The target is the addiction module toxin RelE from Alphaproteobacteria.

Target sequence: MQTVIETAHFLRRADASGMTEADRAALVTMIARHPDAGDVIAGTGGVRKVRFGAEGRGKSGSHRVITFFTGPDLPVFLITIYSKGEKANLSKAERNDLAKLTKILVETYRAKVRPLRAVE

Starting nanobody, numbered sequentially rather than by an antibody scheme: EVQLLESGGGLVQPGGSLRLSCAASGFDSILYGISWVRQAPGKGPEWVSGIEMFLSDIYYADSVKGRFTISRDNSKNTLYLQMNSLRAEDTAVYYCAREHLLSSSGAFDYRGQGTLVTVSS

Co-folded model of the target and the binder:
């Protein structure tokens, strides 16, 4: 199972959308088991859109989760979430911003997990 | 050095308008949400409006919806708050503050010095 990181933005929007803690736990488990779930959004550096059905909002596909997965060496990031009716597609400006963010996330996490050389 | 420098505060009559600016420097803003927070004398801080830098989502507190507009100029790395139809209860020191994308607590990790807005008849 892959490590999943919930961003502050995701947590804020999940609470605003009425997701319970149980709904979030179910989502995290599903993404940890299937980190490549959903469709890649072009021009974002590998961000995906995942459909998720929260029990409090209906029975199927009520939410769209924006995730970032590049491979087994890095965690999967839950970037944001929105309801089915809020947003159809991300704008070009939003996709460009996600491309910048994904580059920084990769660089940040690679720097944190690299072995330190002996520093004397 | 991280800086958030607020400006544009002043004295204005009820029903009047002001435009606040928040000049950001010393950090990559894409990693942050940036908000306007206000604090009236003797009261706790109150969140007013915010923008998520990486998805352009904009939020307002109910008390200011329809009267205040947040915007940004990426070329100047500056956030604006246009305040219209000002009321006496809008009197406060207004701060801009940032929240890191990966913050587990949702707390702001930096806040500017603030700019005073006084709405008085």
């Amino acid at each position: 199972m892959q490590t999943v990181i919930e961003t502050a933005h995701f947590l804020r929007r999940a609470d605003a959308s009425g997701m319970t803690e149980a709904d979030r736990a179910a989502l995290v488990t599903m993404i940890a088991r299937h980190p490549d779930a959903g469709d890649v959004i072009a021009g974002t550096g590998g961000v995906r859109k995942v459909r998720f059905g929260a029990e409090g909002r209906g029975k199927s596909g009520s939410h769209r989760v924006i995730t970032f997965f590049t491979g087994p060496d890095l965690p999967v990031f839950l970037i944001t979430i929105y309801s089915k009716g809020e947003k159809a597609n991300l704008s070009k400006a939003e996709r460009n911003d996600l491309a910048k963010l994904t580059k920084i996330l990769v660089e940040t996490y690679r720097a944190k997990v690299r072995p330190l050389r002996a520093v004397e | 050095e991280v800086q958030l420098l607020e400006s544009g505060g002043g004295l204005v009559q009820p029903g009047g308008s002001l435009r606040l600016s928040c000049a950001a420097s010393g950090f990559d803003s894409i990693l942050y949400g940036i908000s306007w927070v206000r604090q009236a004398p003797g009261k706790g801080p109150e969140w007013v409006s915010g923008i998520e830098m990486f998805l352009s989502d904009i939020y307002y507190a109910d008390s200011v919806k329809g009267r205040f507009t947040i915007s940004r100029d990426n070329s100047k790395n500056t956030l604006y708050l246009q305040m219209n139809s000002l009321r006496a209860e809008d009197t406060a020191v207004y701060y801009c503050a940032r929240e890191h994308l990966l913050s587990s607590s949702g707390a702001f990790d930096y806040r500017g010095q603030g700019t005073l807005v006084t709405v008085s008849s």

All structures and binding effects here are computed estimates, and only experiments could confirm them.

## F54N and D57Y

What happens when the nanobody's CDR2 loop takes both F54N and D57Y? The pair is predicted to diminish binding, so the starting design remains the running best.

Binder Phe54 rests against the target's His9, Ile79, Leu98 and Leu101. Binder Asp57, though close to the like-charged target Glu94, hydrogen-bonds to His9 and forms salt bridges with Arg13 and Lys87. The mutant cannot be placed reliably on the target, and losing either the hydrophobic ring or the charge could be responsible.

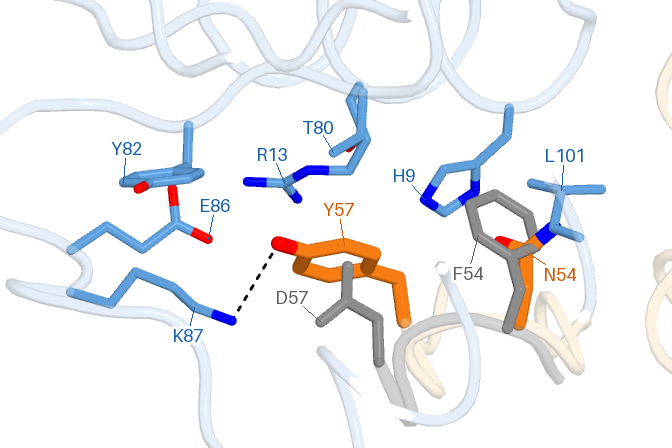
F54N and D57Y, with old side chains in gray, new ones in orange and target residues, including His9, Arg13 and Lys87, in blue. Only one of the repeated predictions is pictured each time, with dashes for its possible hydrogen bonds; the text counts only contacts that most of the models share.

## E52D

Does it matter if E52D shortens a CDR2 acid by one carbon? It does: the replacement is predicted to boost binding, and this mutant becomes the running best.

Glutamate and aspartate both lie against target His9 and form a salt bridge with target Arg12, so the contacts alone don't explain the gain. Perhaps the shorter side chain gives up less freedom of movement to make the same bridge.

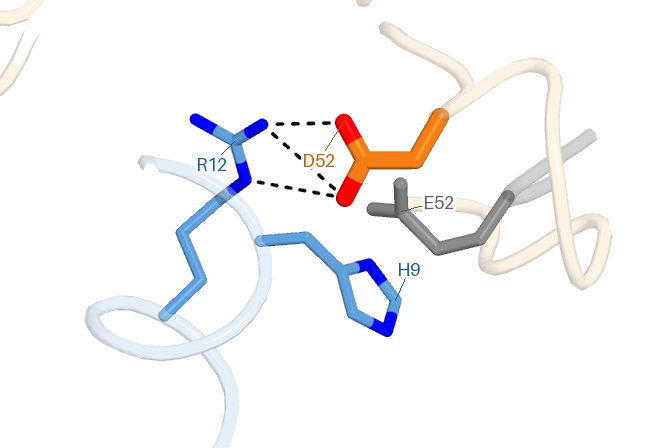
E52D beside the target's His9 and Arg12.

## D52Y

How does an aromatic ring fare at the same spot, with D52Y? The predicted effect is negative, and Asp52 stays.

Binder Tyr52 touches the target's His9 and Arg12 and hydrogen-bonds to the arginine, but the salt bridge is gone. A neutral hydrogen bond seems a poor substitute for an opposite charge here.

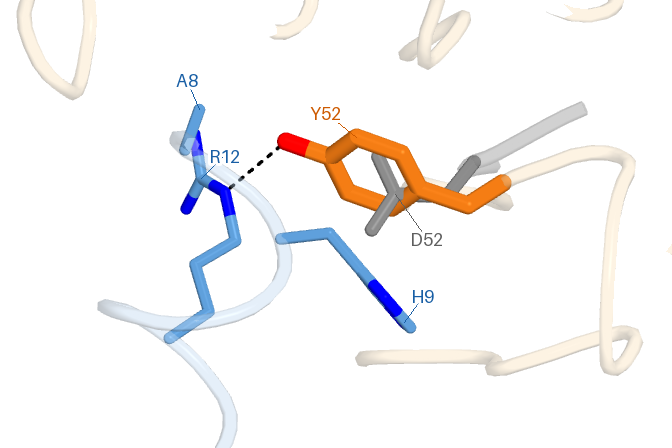
D52Y with the target's Ala8, His9 and Arg12.

## G33A

What does G33A, a single added methyl group in CDR1, do? It is predicted to boost binding and joins Asp52 in the running best.

Binder Gly33 has no lasting contact with the target, while Ala33 just grazes target Arg12. Elsewhere, binder Leu102 loses touch with target Leu105. So little new contact hardly accounts for the result, though alanine may steady the loop by restricting its backbone.

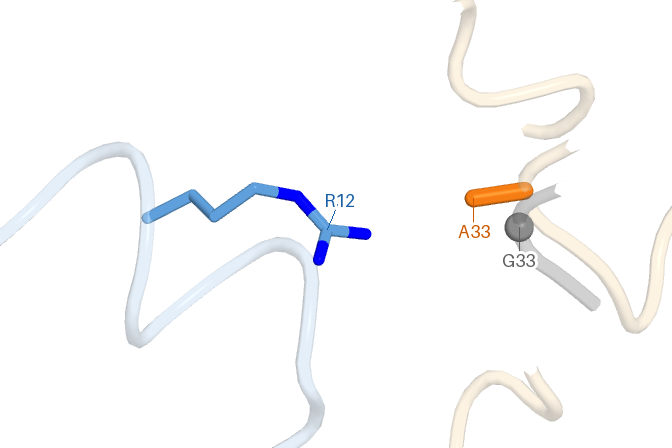
G33A near the target's Arg12.

## Y59D

What if Y59D puts another acid into CDR2? The predicted effect is strongly negative, and the running best keeps its tyrosine.

Binder Tyr59 lies against target Arg12. An aspartate might seem a natural partner for that arginine, but the mutant has no dependable modelled pose. With the binder's Asp52 and Glu99 already nearby, a ring to lean on may serve Arg12 better than further negative charge.

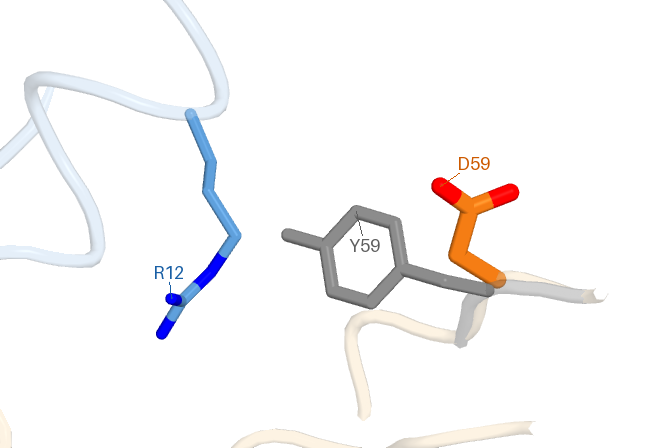
Y59D near target Arg12, with the mutant laid onto the earlier design's pose.

## D52L and L55N

Can CDR2 trade polar and hydrophobic positions through D52L and L55N? Together they are predicted to diminish binding, and neither is kept.

Binder Leu52 touches target His9 and Thr80 but cannot pair with Arg12. Binder Leu55 sits against target His9, Thr80 and Glu94, with a backbone hydrogen bond to Asp97, whereas Asn55 only skims Thr80, Lys87 and Leu90. The whole nanobody also shifts, so the missing salt bridge is just one of several plausible causes.

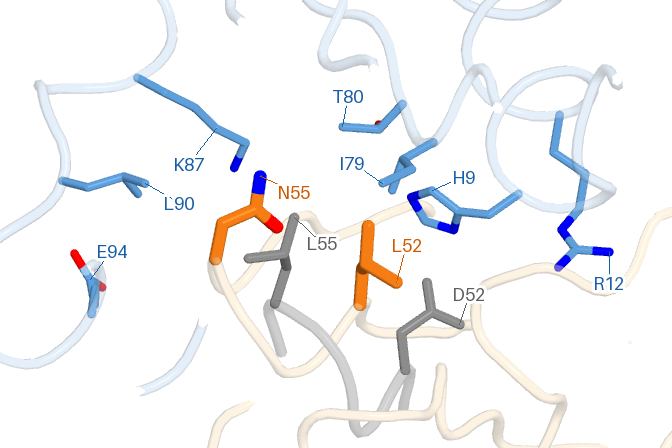
D52L and L55N among target residues including His9, Arg12, Thr80 and Glu94.

## D52E

With Ala33 now in place, how does going back to glutamate through D52E compare? The predicted effect is negative, so the running best holds on to Asp52.

Both acids again contact target His9 and pair with Arg12, and binder Leu102 even regains target Leu105. The contacts don't reveal the reason, but the preference for the shorter acid now holds with either glycine or alanine at binder position 33.

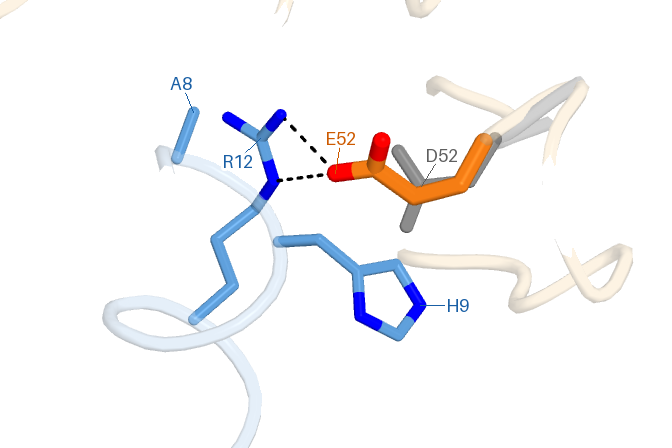
D52E alongside the target's Ala8, His9 and Arg12.

## D52N and L55F

What comes of combining an amide, D52N, with a ring, L55F? This mutant is predicted to diminish binding sharply and is set aside.

Binder Asn52 stays against target His9 and hydrogen-bonds to it, but makes no salt bridge with Arg12. Binder Phe55 meets target Thr80 and Leu98, giving up the leucine's contacts with His9, Glu94 and Asp97. Since asparagine is shaped much like aspartate, the lost charge is a natural suspect, although the two replacements can't be separated here.

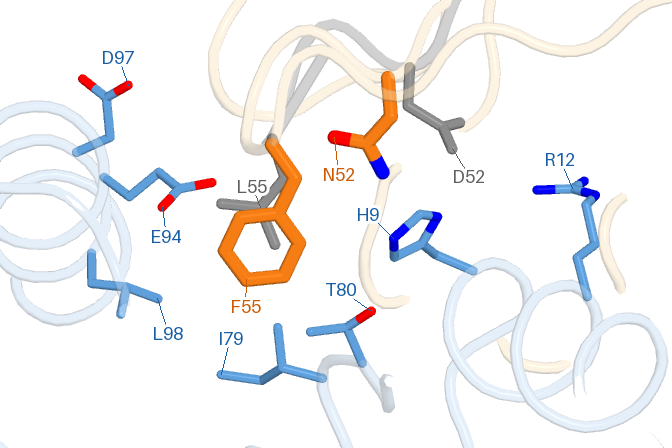
D52N and L55F with target residues including His9, Arg12, Thr80 and Leu98.

## F54H

Can one ring stand in for another, as in F54H? Histidine is predicted to diminish binding, which leaves the running best unchanged.

Binder Phe54 reaches the target's His9, Ile79, Asp97, Leu98 and Leu101, and His54 retains only His9 and Leu101. New contacts elsewhere, including a salt bridge from binder Arg72 to target Asp97, don't make up the difference. The smaller, more polar ring probably suits this largely hydrophobic patch less well.

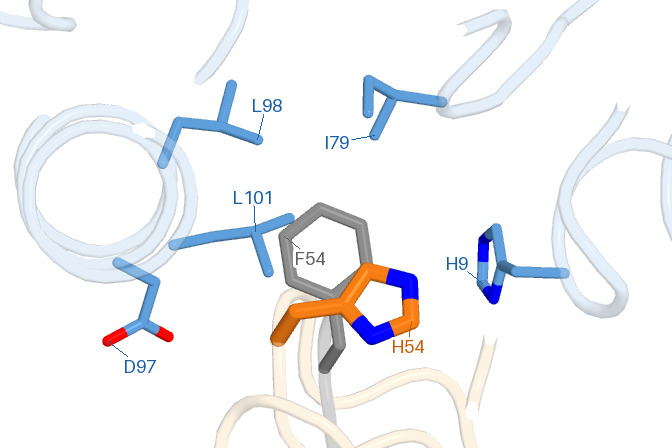
F54H amid the target's His9, Ile79, Asp97, Leu98 and Leu101.

## F54Y and L102F

How do F54Y in CDR2 and L102F in CDR3 work together? Their predicted effect is heavily negative, and both are dropped.

In the running best, Phe54 occupies the patch around target Ile79 and Leu98, while binder Leu102 rests on target Phe77 and Tyr109. No trustworthy pose emerges for the mutant. Burying a hydroxyl at position 54 could be costly, as could extra bulk at 102, but neither change is tested alone.

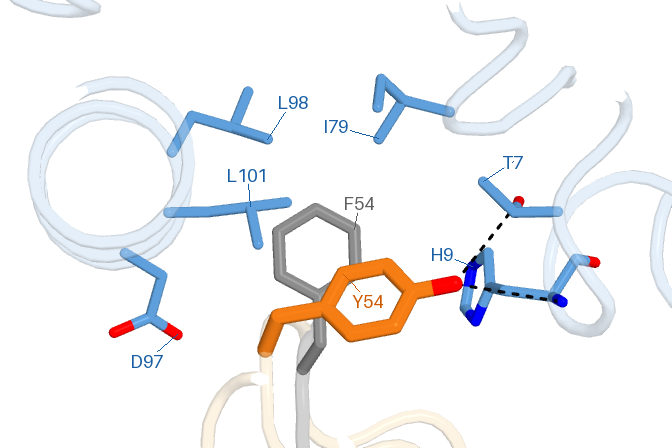
F54Y with target residues including His9, Ile79, Leu98 and Leu101.

## L101Y

What about L101Y in the binder's CDR3? It is predicted to diminish binding by a wide margin, so the leucine stays.

Binder Leu101 touches Thr7 and the target's own Leu101, and its backbone hydrogen-bonds to that of target Ala8. Tyr101 keeps all this, adds target His9 and Ile79, and hydrogen-bonds to the Ile79 backbone. Meanwhile, the binder's Ile30 and Leu55 both lose their hold on target Asp97. The tyrosine may be crowding the patch that binder Phe54 uses, so that its extra contacts come at its neighbors' expense.

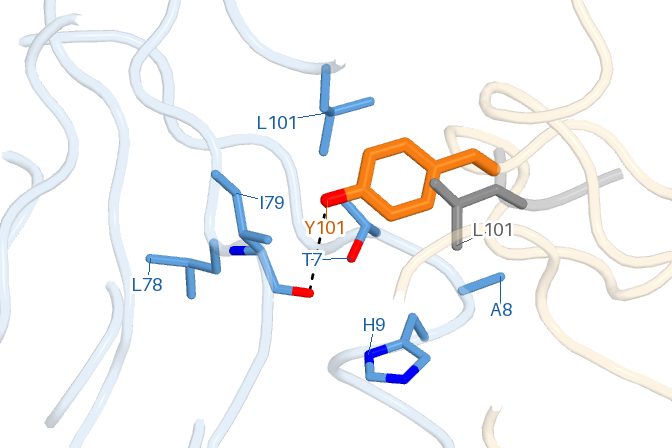
Binder L101Y with target residues including Thr7, Ala8, His9 and Ile79.

## M53K

How does CDR2 respond to a positive charge from M53K? The predicted effect is negative, and Met53 is retained.

Either side chain merely brushes target Asp97, and the lysine forms no salt bridge with it. Nearby, binder Leu55 loses its contact with target His9 and its backbone hydrogen bond to Asp97, although binder Asp52 gains a hydrogen bond to His9. The cost may be indirect, arising from how the loop sits.

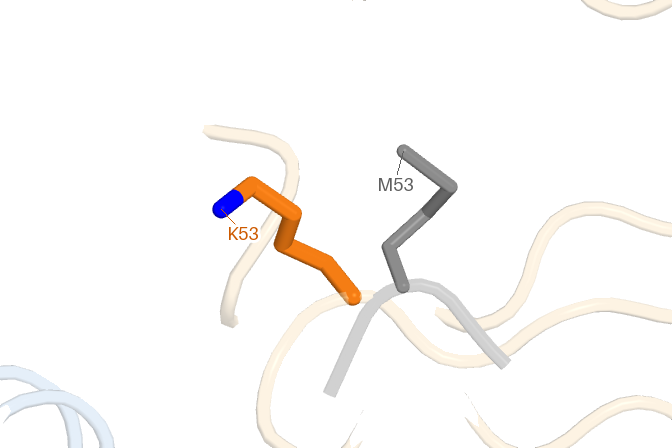
M53K, with no target residue close enough to be drawn.

## I30Y and L55W

What do two larger aromatics, I30Y and L55W, bring? They are predicted to diminish binding and are not carried forward.

In CDR1, Ile30 touches target Asp97 and Lys100, while Tyr30 keeps only Lys100. Binder Trp55 holds on to target His9 and Thr80 and reaches Leu98, but gives up Glu94 and the backbone hydrogen bond to Asp97. Both positions thus let go of Asp97, suggesting a poorer fit along that target helix.

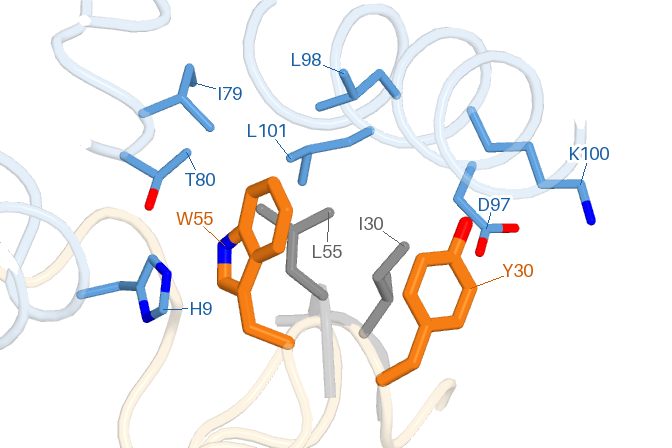
I30Y and L55W with target residues including Thr80, Asp97, Leu98 and Lys100.

## Y59H

Is histidine interchangeable with tyrosine in Y59H? With a negative predicted effect, it seems not, and Tyr59 remains.

Binder His59 leaves target Arg12 and makes only glancing contact with Arg13. Binder Asp57 also loses its hydrogen bond to target His9. Taken with Y59D, this suggests that the broad tyrosine ring against Arg12 is worth preserving.

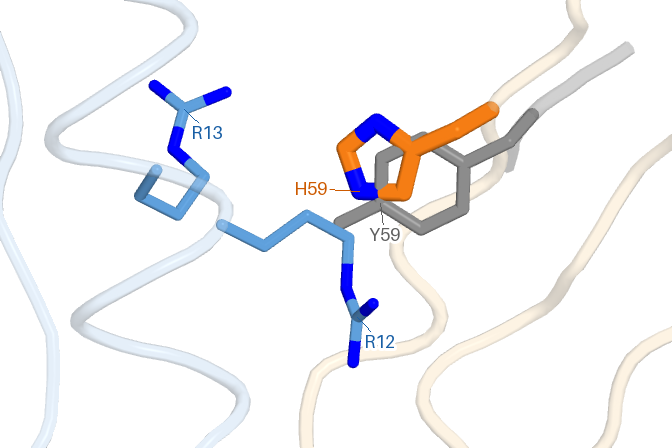
Y59H next to the target's Arg12 and Arg13.

## F54I and L55F

What if F54I and L55F move the aromatic ring one place along CDR2? The combination is predicted to boost binding, and both replacements enter the running best.

Binder Ile54 keeps target His9, Asp97 and Leu101 but releases Ile79 and Leu98. Binder Phe55 picks up Leu98 and lies against Asp97, while preserving the leucine's contacts and backbone hydrogen bond. Binder Asp52 also gains a hydrogen bond to target His9.

L55F fares badly alongside D52N, so context evidently matters. Here the acid is intact and the smaller Ile54 may make room for the ring, though neither replacement can claim the gain alone.

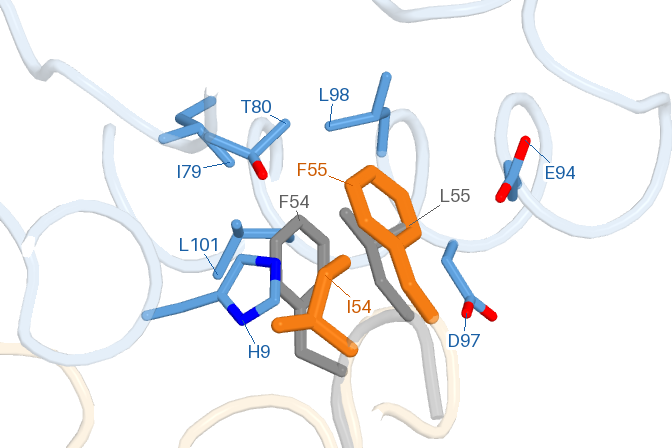
F54I and L55F among target residues including His9, Thr80, Asp97 and Leu98.

## L101T

How does a small polar side chain do in CDR3, with L101T? Predicted binding is essentially unchanged, and the running best keeps its leucine.

Binder Thr101 loses the packing against target Thr7 and Leu101 but preserves the backbone hydrogen bond with Ala8. That packing seems dispensable, and the position accepts a smaller residue much more readily than the bulky tyrosine.

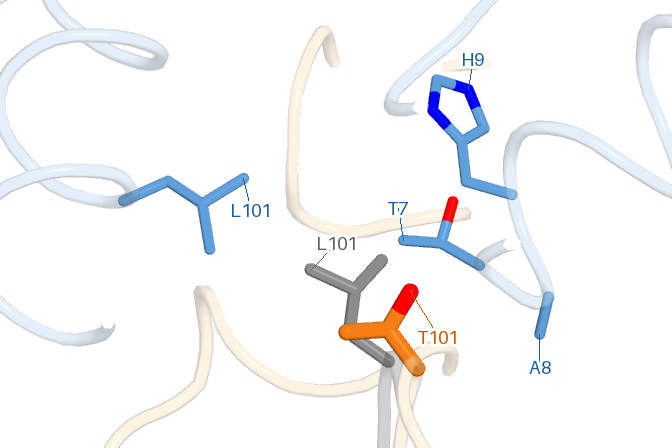
Binder L101T with the target's Thr7, Ala8, His9 and Leu101.

## A33G and L102G

What follows when A33G and L102G strip two side chains away? The predicted effect is positive. This mutant becomes the running best, with position 33 back to its starting glycine.

The binder loses Ala33's faint contact with target Arg12 and Leu102's packing on target Phe77, Leu105 and Tyr109. Instead, the Gly102 backbone hydrogen-bonds to Tyr109. The nanobody settles differently: its Leu31 moves from target Ile104 to Asp97 and Lys100, and its Met53 takes over from Ile54 against target His9.

Glycine's flexibility may permit this new seating. The earlier advantage of Ala33 over glycine hints that L102G is the useful part, but it is never tested alone.

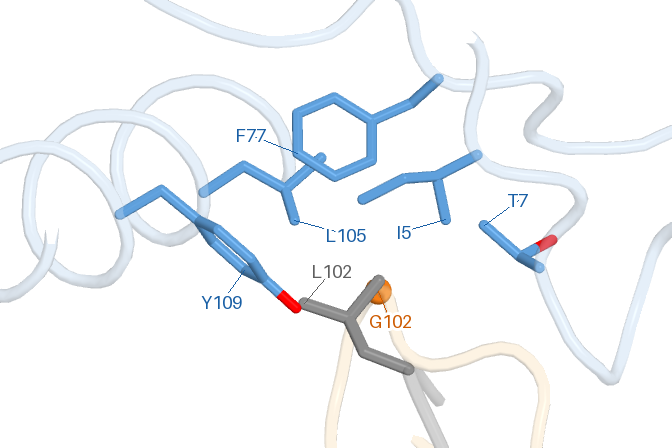
L102G with target residues including Phe77, Leu105 and Tyr109.

## D52E and F55L

In this new arrangement, what is the effect of restoring two starting residues with D52E and F55L? Doing so is predicted to diminish binding, and the running best stands.

Binder Glu52 makes the same contacts as Asp52. Binder Phe55 now lies against target Thr80, Lys87, Leu90 and Glu94, whereas Leu55 meets only Arg13 and Glu94. Binder Tyr59 also comes away from target Arg12. The result fits the preference for aspartate, and the lost ring may contribute too.

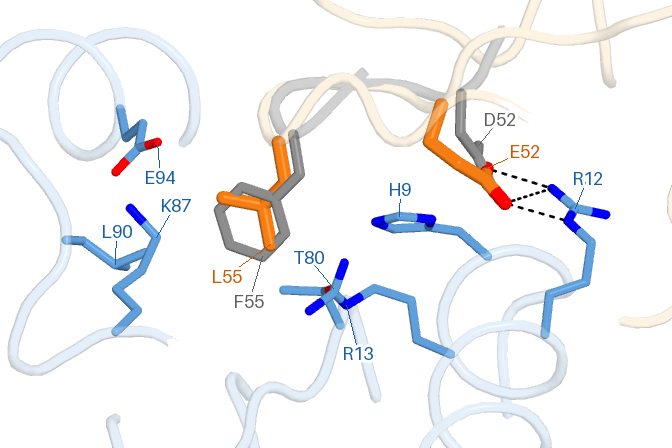
D52E and F55L with target residues including His9, Arg12, Thr80 and Glu94.

## What RelE wants from a binder

The best design overall is the A33G and L102G mutant. It differs from the start by E52D, F54I, L55F and L102G, and is predicted to bind far better.

Its sequence: EVQLLESGGGLVQPGGSLRLSCAASGFDSILYGISWVRQAPGKGPEWVSGIDMIFSDIYYADSVKGRFTISRDNSKNTLYLQMNSLRAEDTAVYYCAREHLGSSSGAFDYRGQGTLVTVSS

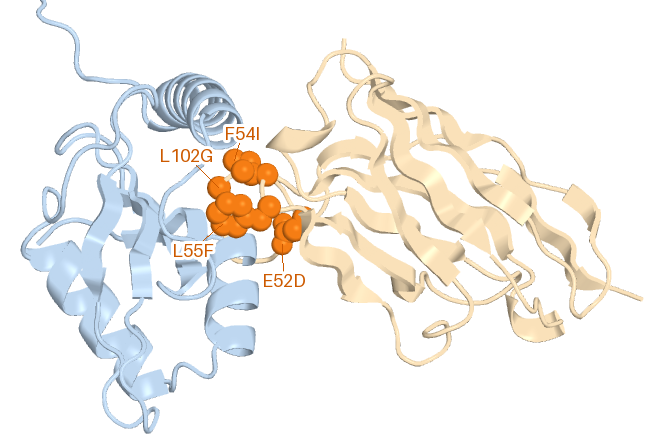
The whole final complex, with the target in pale blue, the binder in pale orange and side chains that differ from the start as orange spheres.

The predictions favor a binder that meets the target's His9, Arg12 and Arg13 with well-placed acids. The clearest preference is for a short acid at binder position 52, where aspartate engages both His9 and Arg12. Binder Glu99 also pairs with Arg12, and Asp57 with Arg13, while position 59 does best as a tyrosine resting on Arg12.

Next to these charges, the predictions favor hydrophobic side chains in CDR2. The best pairing tried puts binder Ile54 against the target helix from Glu94 to Leu101, and Phe55 against target Thr80, Lys87, Leu90 and Glu94. Binder Met53 covers target His9 and Leu101, and CDR1 adds contacts with target Asp97 and Lys100.

In CDR3, backbone fit appears to matter more than bulk. Binder Gly102 hydrogen-bonds to target Tyr109, and Ser103 and Ser104 to the target backbone at Ala8 and Glu6. Leucine and threonine do about equally well at binder position 101, at least before the final shift in pose.

The predictions argue against lengthening or neutralizing the binder's Asp52, replacing Tyr59 with aspartate or histidine, and placing lysine at 53, polar groups at 54 or tyrosine at 101. They also favor judging neighboring replacements together, since the same phenylalanine at 55 appears in both a much poorer mutant and the best one.